User: The target is a bacterial FeoA family protein: MFPLTASLPGSRVRILQVLGGRGMQQRLWHMGLRPGTELRVIANAGGGPVLVAANGGARFGLGWGMAQRILVEEVREAAVHE
The starting binder is an antibody Fv: VH: QVQLQESGPGLVKPSETLSLTCTVSGGSINWGYYMSGWIRQPPGKGLEWIGSIFGPGITTYNPSLKSRVTISVDTSKNQFSLKMNSMTAADTAVYYCARSRSRRGGSGSRSHGNYFVYWGQGTLVTVSS VL: QSALTQPPSVSGAPGQRVAISCTGSSANIISTLFVHWYQQLPRTAPKLLIYGDNERPSGVPDRFSGSQSGTSASLVITGLQPEDEADYFCQSIDRRLVALVFGTGTKVTVL
Where do they meet?

Expert: The target's site includes the N-terminal loop from M1 to L8, the loop around N44, helical Q68, and strand residues R14, L16, L71, E73 and E74, followed by V75 and R76. Binder residues are marked HC or LC for heavy or light chain, unmarked residues are the target's, and numbering is sequential along each chain. All structures, and whether binding rises or falls, are computed predictions that no measurement has confirmed.

User: Each step builds on the best design so far, the parent. Take HC I58L with LC L33I/D53N. HC I58 rests against P3 and Q68, LC L33 touches E73 and hydrogen-bonds to R76 through its backbone, and LC D53 forms a salt bridge with R76. What happens to the interaction?

Expert: It is predicted to loosen greatly, so the parent stays. HC L58 touches P3 and L19, while LC I33 only grazes E73 and LC N53 only grazes R76. LC T32 also loses its backbone bond to R76. A weaker hold on that arginine is a plausible cause, though no substitution is isolated.

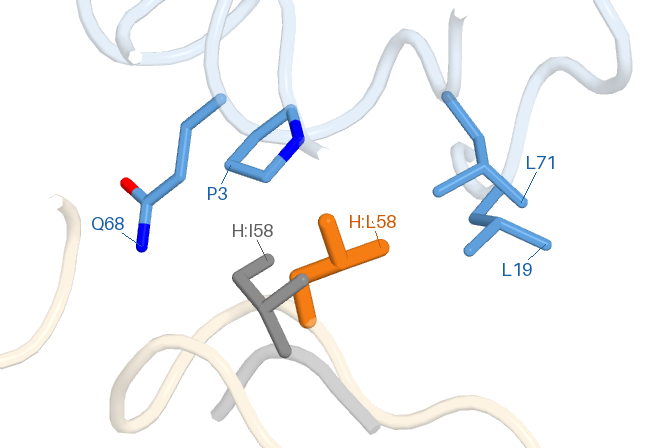
HC I58L, old side chain gray and new one orange, with target residues P3, L19, Q68 and L71 in blue. Here and below, any dashes link polar atoms that lie close in one sampled model; a bond that most other predictions lack is treated as absent in the text.

User: What's the binding outcome of HC Y33F/F54I/R103K? HC Y33 touches A6, HC F54 lies against F2 and P3, and HC R103 contacts F2 and A6 while pairing with E74.

Expert: A large predicted reduction. The pose shifts, HC F33 has no stable contact, and HC I54 keeps only F2. HC K103 still pairs with E74 but lies against L8. Together they probably leave the target's N-terminal loop poorly covered.

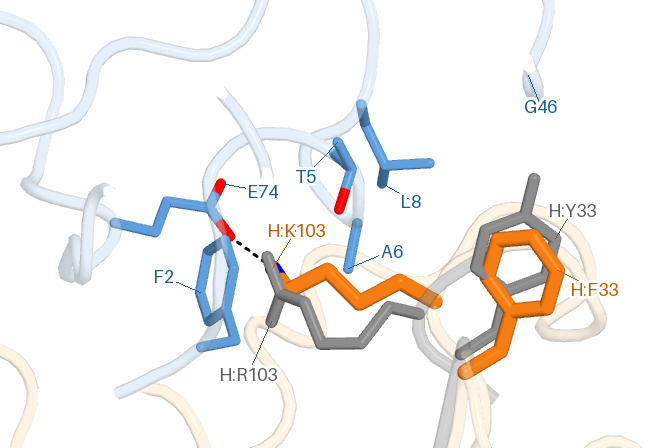
HC R103K/Y33F with target residues including F2, A6, L8 and E74.

User: LC F34, in CDR-L1, lies against E74 and R76. Does LC F34P gain or lose affinity?

Expert: It loses a great deal of predicted affinity. Proline hardly reaches R76, and the hydrogen bond from framework residue LC Q68 to R76 disappears. The aromatic ring likely offers arginine a broad surface, and proline may also distort the loop.

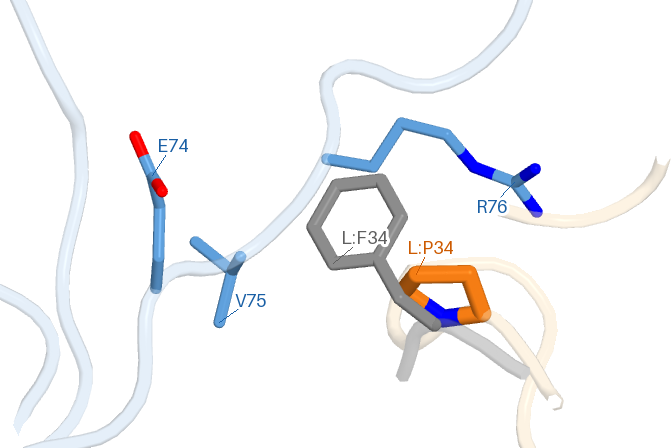
LC F34P with target residues E74, V75 and R76.

User: Does HC F54Q with LC F34N/R95H strengthen the hold? HC F54 covers F2 and P3, LC F34 covers E74 and R76, and LC R95 touches L16 and E73 near the similarly charged R14.

Expert: No, computed binding gets much weaker. No reliable pose emerges, so new contacts cannot be described. Replacing two aromatic rings with polar amides may remove too much packing.

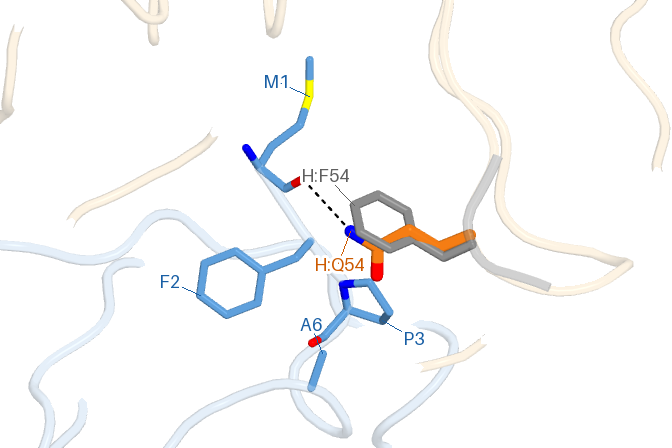
HC F54Q with target residues M1, F2, P3 and A6.

User: What does HC F54D/S111T with LC F34Y do? It changes the same two rings, along with HC S111, which hydrogen-bonds to E74.

Expert: It sharply loosens the modelled interaction, again without a trustworthy pose. A carboxylate beside nonpolar F2 and P3 could be costly, but the three effects cannot be separated.

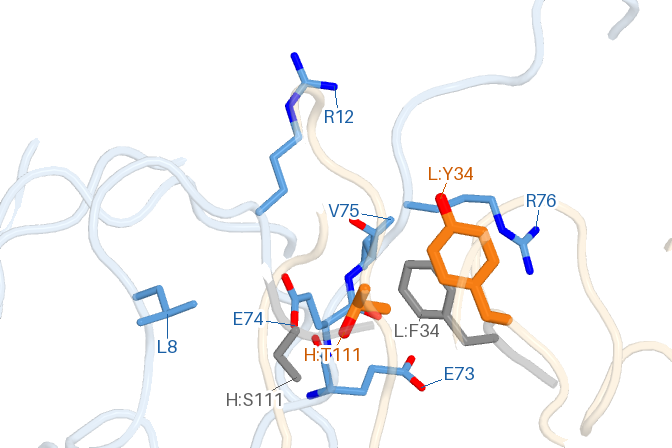
HC S111T and LC F34Y, laid onto the parent's pose, with target residues including L8, E74 and R76.

User: LC T32 hydrogen-bonds to R14, touches V75 and pairs backbone to backbone with R76. What's the outcome of LC T32S?

Expert: A predicted improvement, and this becomes the parent. Serine keeps both hydrogen bonds and gives up V75, while LC I93 gains contact with E73. Dropping the methyl group may let neighbouring loops settle differently, but the contacts don't clearly explain the gain.

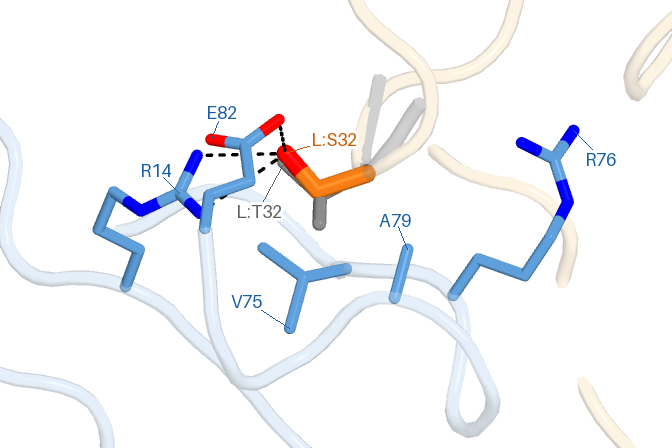
LC T32S with target residues including R14, V75 and R76.

User: In this parent, HC Y33 touches A6, HC S111 touches L8 and bonds to E74, and LC I93 meets E73. Does HC Y33A/S111E with LC I93F gain or lose affinity?

Expert: It loses heavily in the prediction. The binder shifts, and neither new HC residue holds a contact, though LC F93 reaches M1 and L16. Repulsion between the new glutamate and E74 may contribute, as may losing the tyrosine ring.

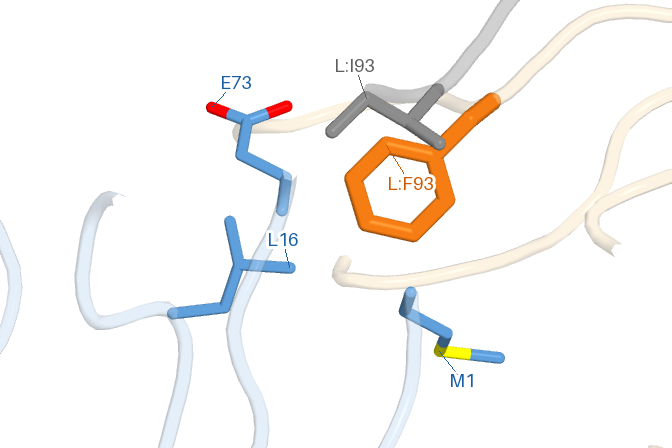
LC I93F with target residues M1, L16 and E73.

User: Does LC S31T/F34D/I93Q strengthen binding? The LC S31 backbone bonds to R76, LC F34 spans E74, V75 and R76, and LC I93 touches E73.

Expert: No, binding is expected to weaken. LC T31 and LC D34 make no lasting contact, while LC Q93 hydrogen-bonds to E73 and the M1 backbone, and HC H112 picks up R76. These new contacts apparently cannot make up for those lost from CDR-L1.

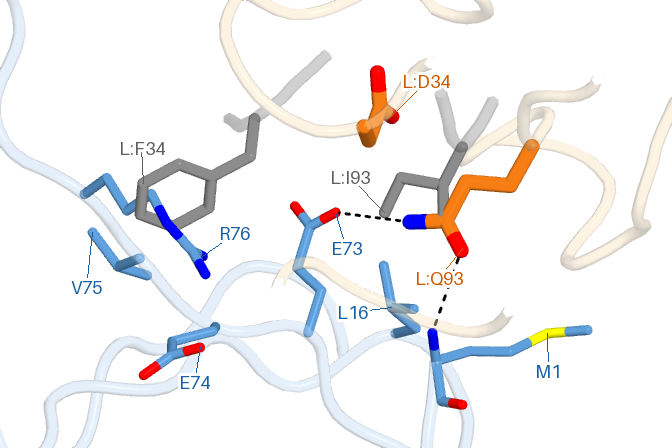
LC I93Q/F34D with target residues including M1, E73, E74 and R76.

User: LC D53, in CDR-L2, makes the salt bridge with R76. What does LC D53Y do to the interaction?

Expert: It loosens it greatly in the model. Tyrosine lies against R76 but cannot offset its charge, and HC contacts with A45 and F2 fall away. Since this substitution comes alone, it suggests that R76 needs an acidic partner here.

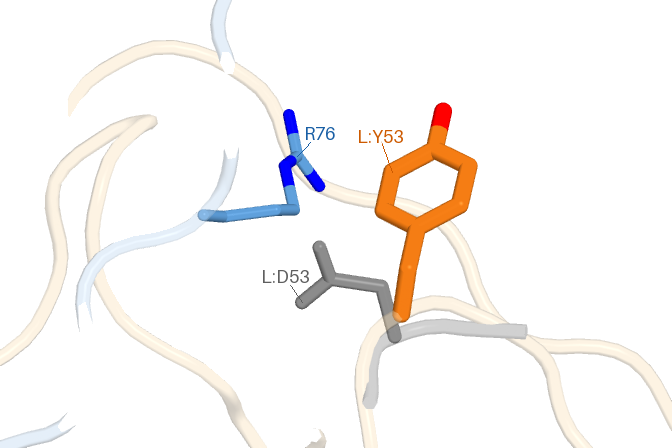
LC D53Y with target residue R76.

User: What's the outcome of HC I58L/S109I/N114D? HC I58 touches P3 and Q68, HC S109 skims L8, and HC N114 bonds to the M1 backbone and touches F2.

Expert: A reduction in predicted binding. HC L58 keeps only P3, HC I109 still just skims L8, and HC D114 keeps the backbone bond but leans on M1 instead of F2. HC R103 also loses a bond to the A6 backbone. Several small losses may add up.

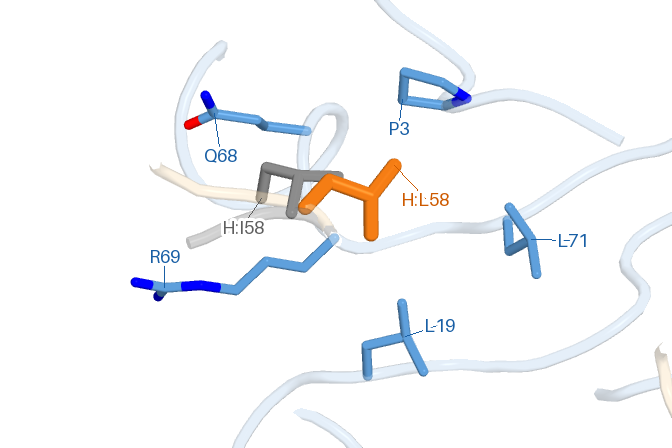
HC I58L with target residues including P3, L19 and Q68.

User: Does HC I58F alone, enlarging that CDR-H2 contact with P3 and Q68, gain or lose affinity?

Expert: Neither; predicted affinity is about the same, and the parent stays. The ring keeps both partners and adds L19, R69 and L71, while HC R103 loses its bond to A6. The changes may cancel, or extra packing here may matter little.

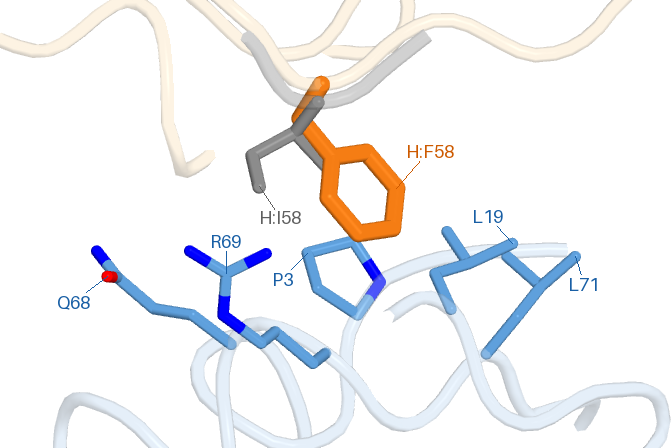
HC I58F with target residues P3, L19, Q68, R69 and L71.

User: HC R103, in CDR-H3, touches F2 and A6, bonds to the A6 backbone and pairs with E74. Does HC R103H strengthen the hold?

Expert: No, modelled binding gets weaker. Histidine retains only F2, and the loop also loses hydrogen bonds to A45 and E74. Shorter and mostly neutral, histidine probably cannot link the N-terminal loop to E74 as arginine does.

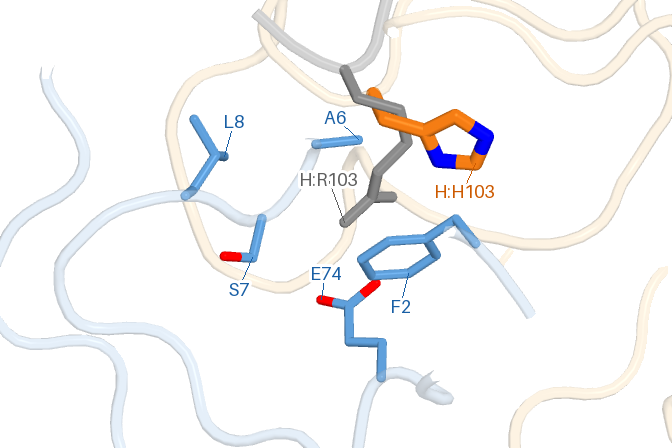
HC R103H with target residues including F2, A6 and E74.

User: What does HC R104N/S111P with LC F34G do? HC R104 hydrogen-bonds to N44 and A45, HC S111 engages L8 and E74, and LC F34 covers E74 through R76.

Expert: The predicted interaction becomes far looser. In a shifted pose, HC N104 merely brushes L8, HC P111 rests on A6, and LC G34 scarcely meets R76. Removing three separate footholds likely lets the binder slide.

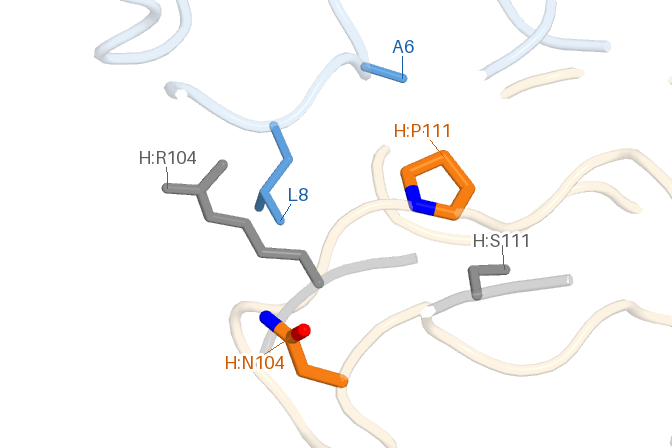
HC R104N/S111P, with the parent laid onto the new pose, beside target residues A6 and L8.

User: What's the outcome of HC I58T, putting a polar group where isoleucine meets P3 and Q68?

Expert: No meaningful shift is predicted, so the parent is kept. Threonine touches P3 and hydrogen-bonds to the Q68 backbone, while an A45 bond and a V75 contact vanish elsewhere. This position seems to tolerate quite different side chains.

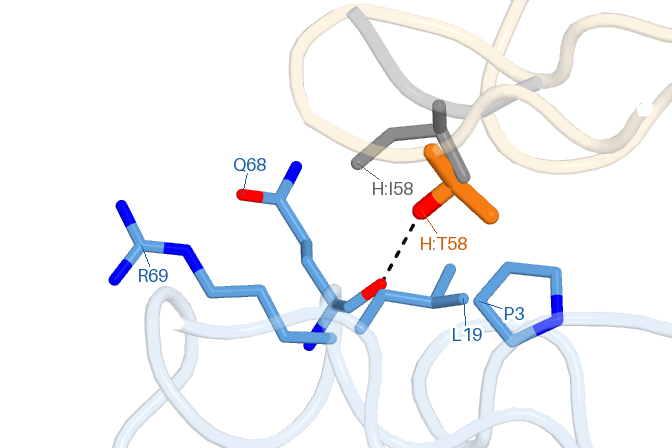
HC I58T with target residues P3, L19, Q68 and R69.

User: LC G52 has no consistent contact with the target. Does LC G52V gain or lose affinity?

Expert: It loses much of its computed affinity. Valine makes no stable contact either, yet packing against P3, F2 and E73 is lost elsewhere. Direct contacts don't explain this; a branched side chain beside LC D53 may crowd the binder's own loops.

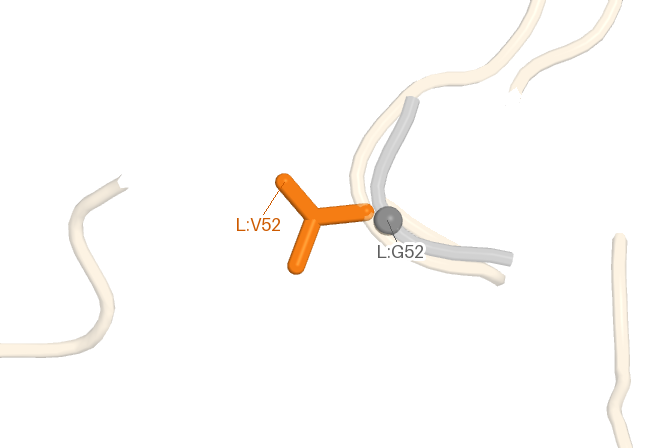
LC G52V, with no target residue near enough to draw.

User: LC I93, in CDR-L3, rests against E73. Does LC I93D strengthen binding?

Expert: No, predicted binding gets far weaker. Aspartate bonds to the M1 backbone and LC R95 pairs with E73, but CDR-H3 loses contacts with A45, E74 and F2. A negative charge near E73 probably unsettles the interface.

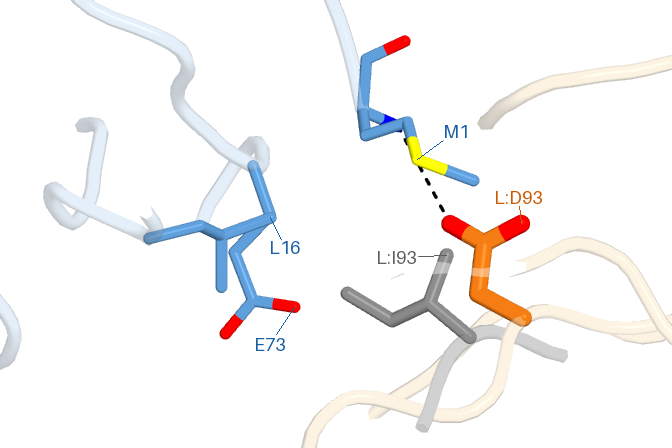
LC I93D with target residues M1, L16 and E73.

User: What does LC S32T/L33F/R95P do? LC S32 bonds to R14 and the R76 backbone, LC L33 touches E73, and LC R95 touches L16 close to R14.

Expert: It tightens the predicted interaction and becomes the parent. LC T32 lies against R14 and V75 and keeps its R76 bond. LC F33 spreads across R14, L16, E73 and V75, with its backbone bonding to R76, while LC P95 only grazes L16. Broader aromatic packing and relief of repulsion with R14 are both plausible, but neither is isolated.

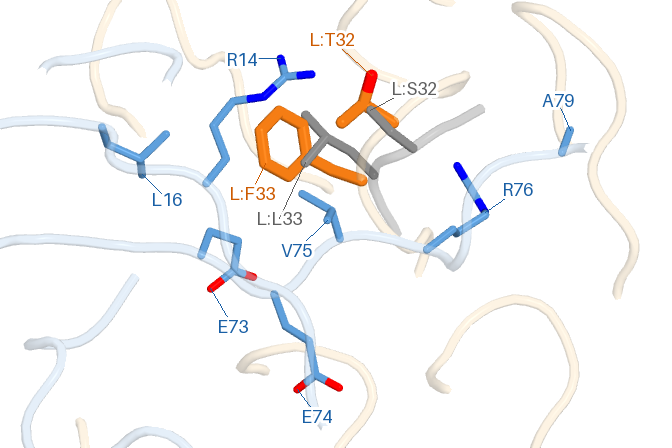
LC L33F/S32T with target residues including R14, L16, E73, V75 and R76.

User: Which design is best overall?

Expert: That last one, predicted to bind far better than the start. Because LC T32 is restored, its net substitutions are just LC L33F/R95P, and its interface is modelled with confidence.
Its sequence is: VH: QVQLQESGPGLVKPSETLSLTCTVSGGSINWGYYMSGWIRQPPGKGLEWIGSIFGPGITTYNPSLKSRVTISVDTSKNQFSLKMNSMTAADTAVYYCARSRSRRGGSGSRSHGNYFVYWGQGTLVTVSS VL: QSALTQPPSVSGAPGQRVAISCTGSSANIISTFFVHWYQQLPRTAPKLLIYGDNERPSGVPDRFSGSQSGTSASLVITGLQPEDEADYFCQSIDPRLVALVFGTGTKVTVL

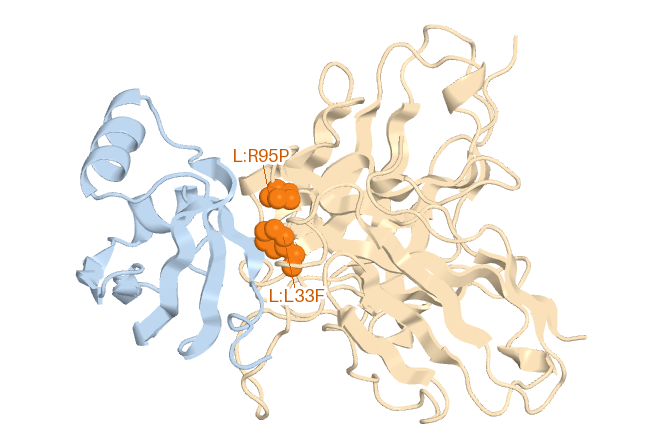
The final complex, target pale blue and binder pale orange, with side chains that differ from the start as orange spheres.

User: What does this target want from a binder?

Expert: The predictions favor surrounding R76 with an acid at LC 53, a phenylalanine at LC 34 and backbone hydrogen bonds from CDR-L1. They also favor a long, positive arginine at HC 103 linking F2 and A6 to E74, a nonpolar isoleucine at LC 93 beside E73, and glycine at LC 52. Single substitutions support each of those residue choices.

With less certainty, because the changes come in groups, they favor aromatic rings at HC 33 and HC 54 over the N-terminal loop, serine at HC 111 bonding to E74, and phenylalanine at LC 33 together with an uncharged LC 95 near R14. HC 58 accepts isoleucine, phenylalanine or threonine, and LC 32 can be serine or threonine.

They argue against stripping rings from the interface, removing the charged partners of R76 and E74, placing acids beside E73 or E74, and adding bulk at LC 52.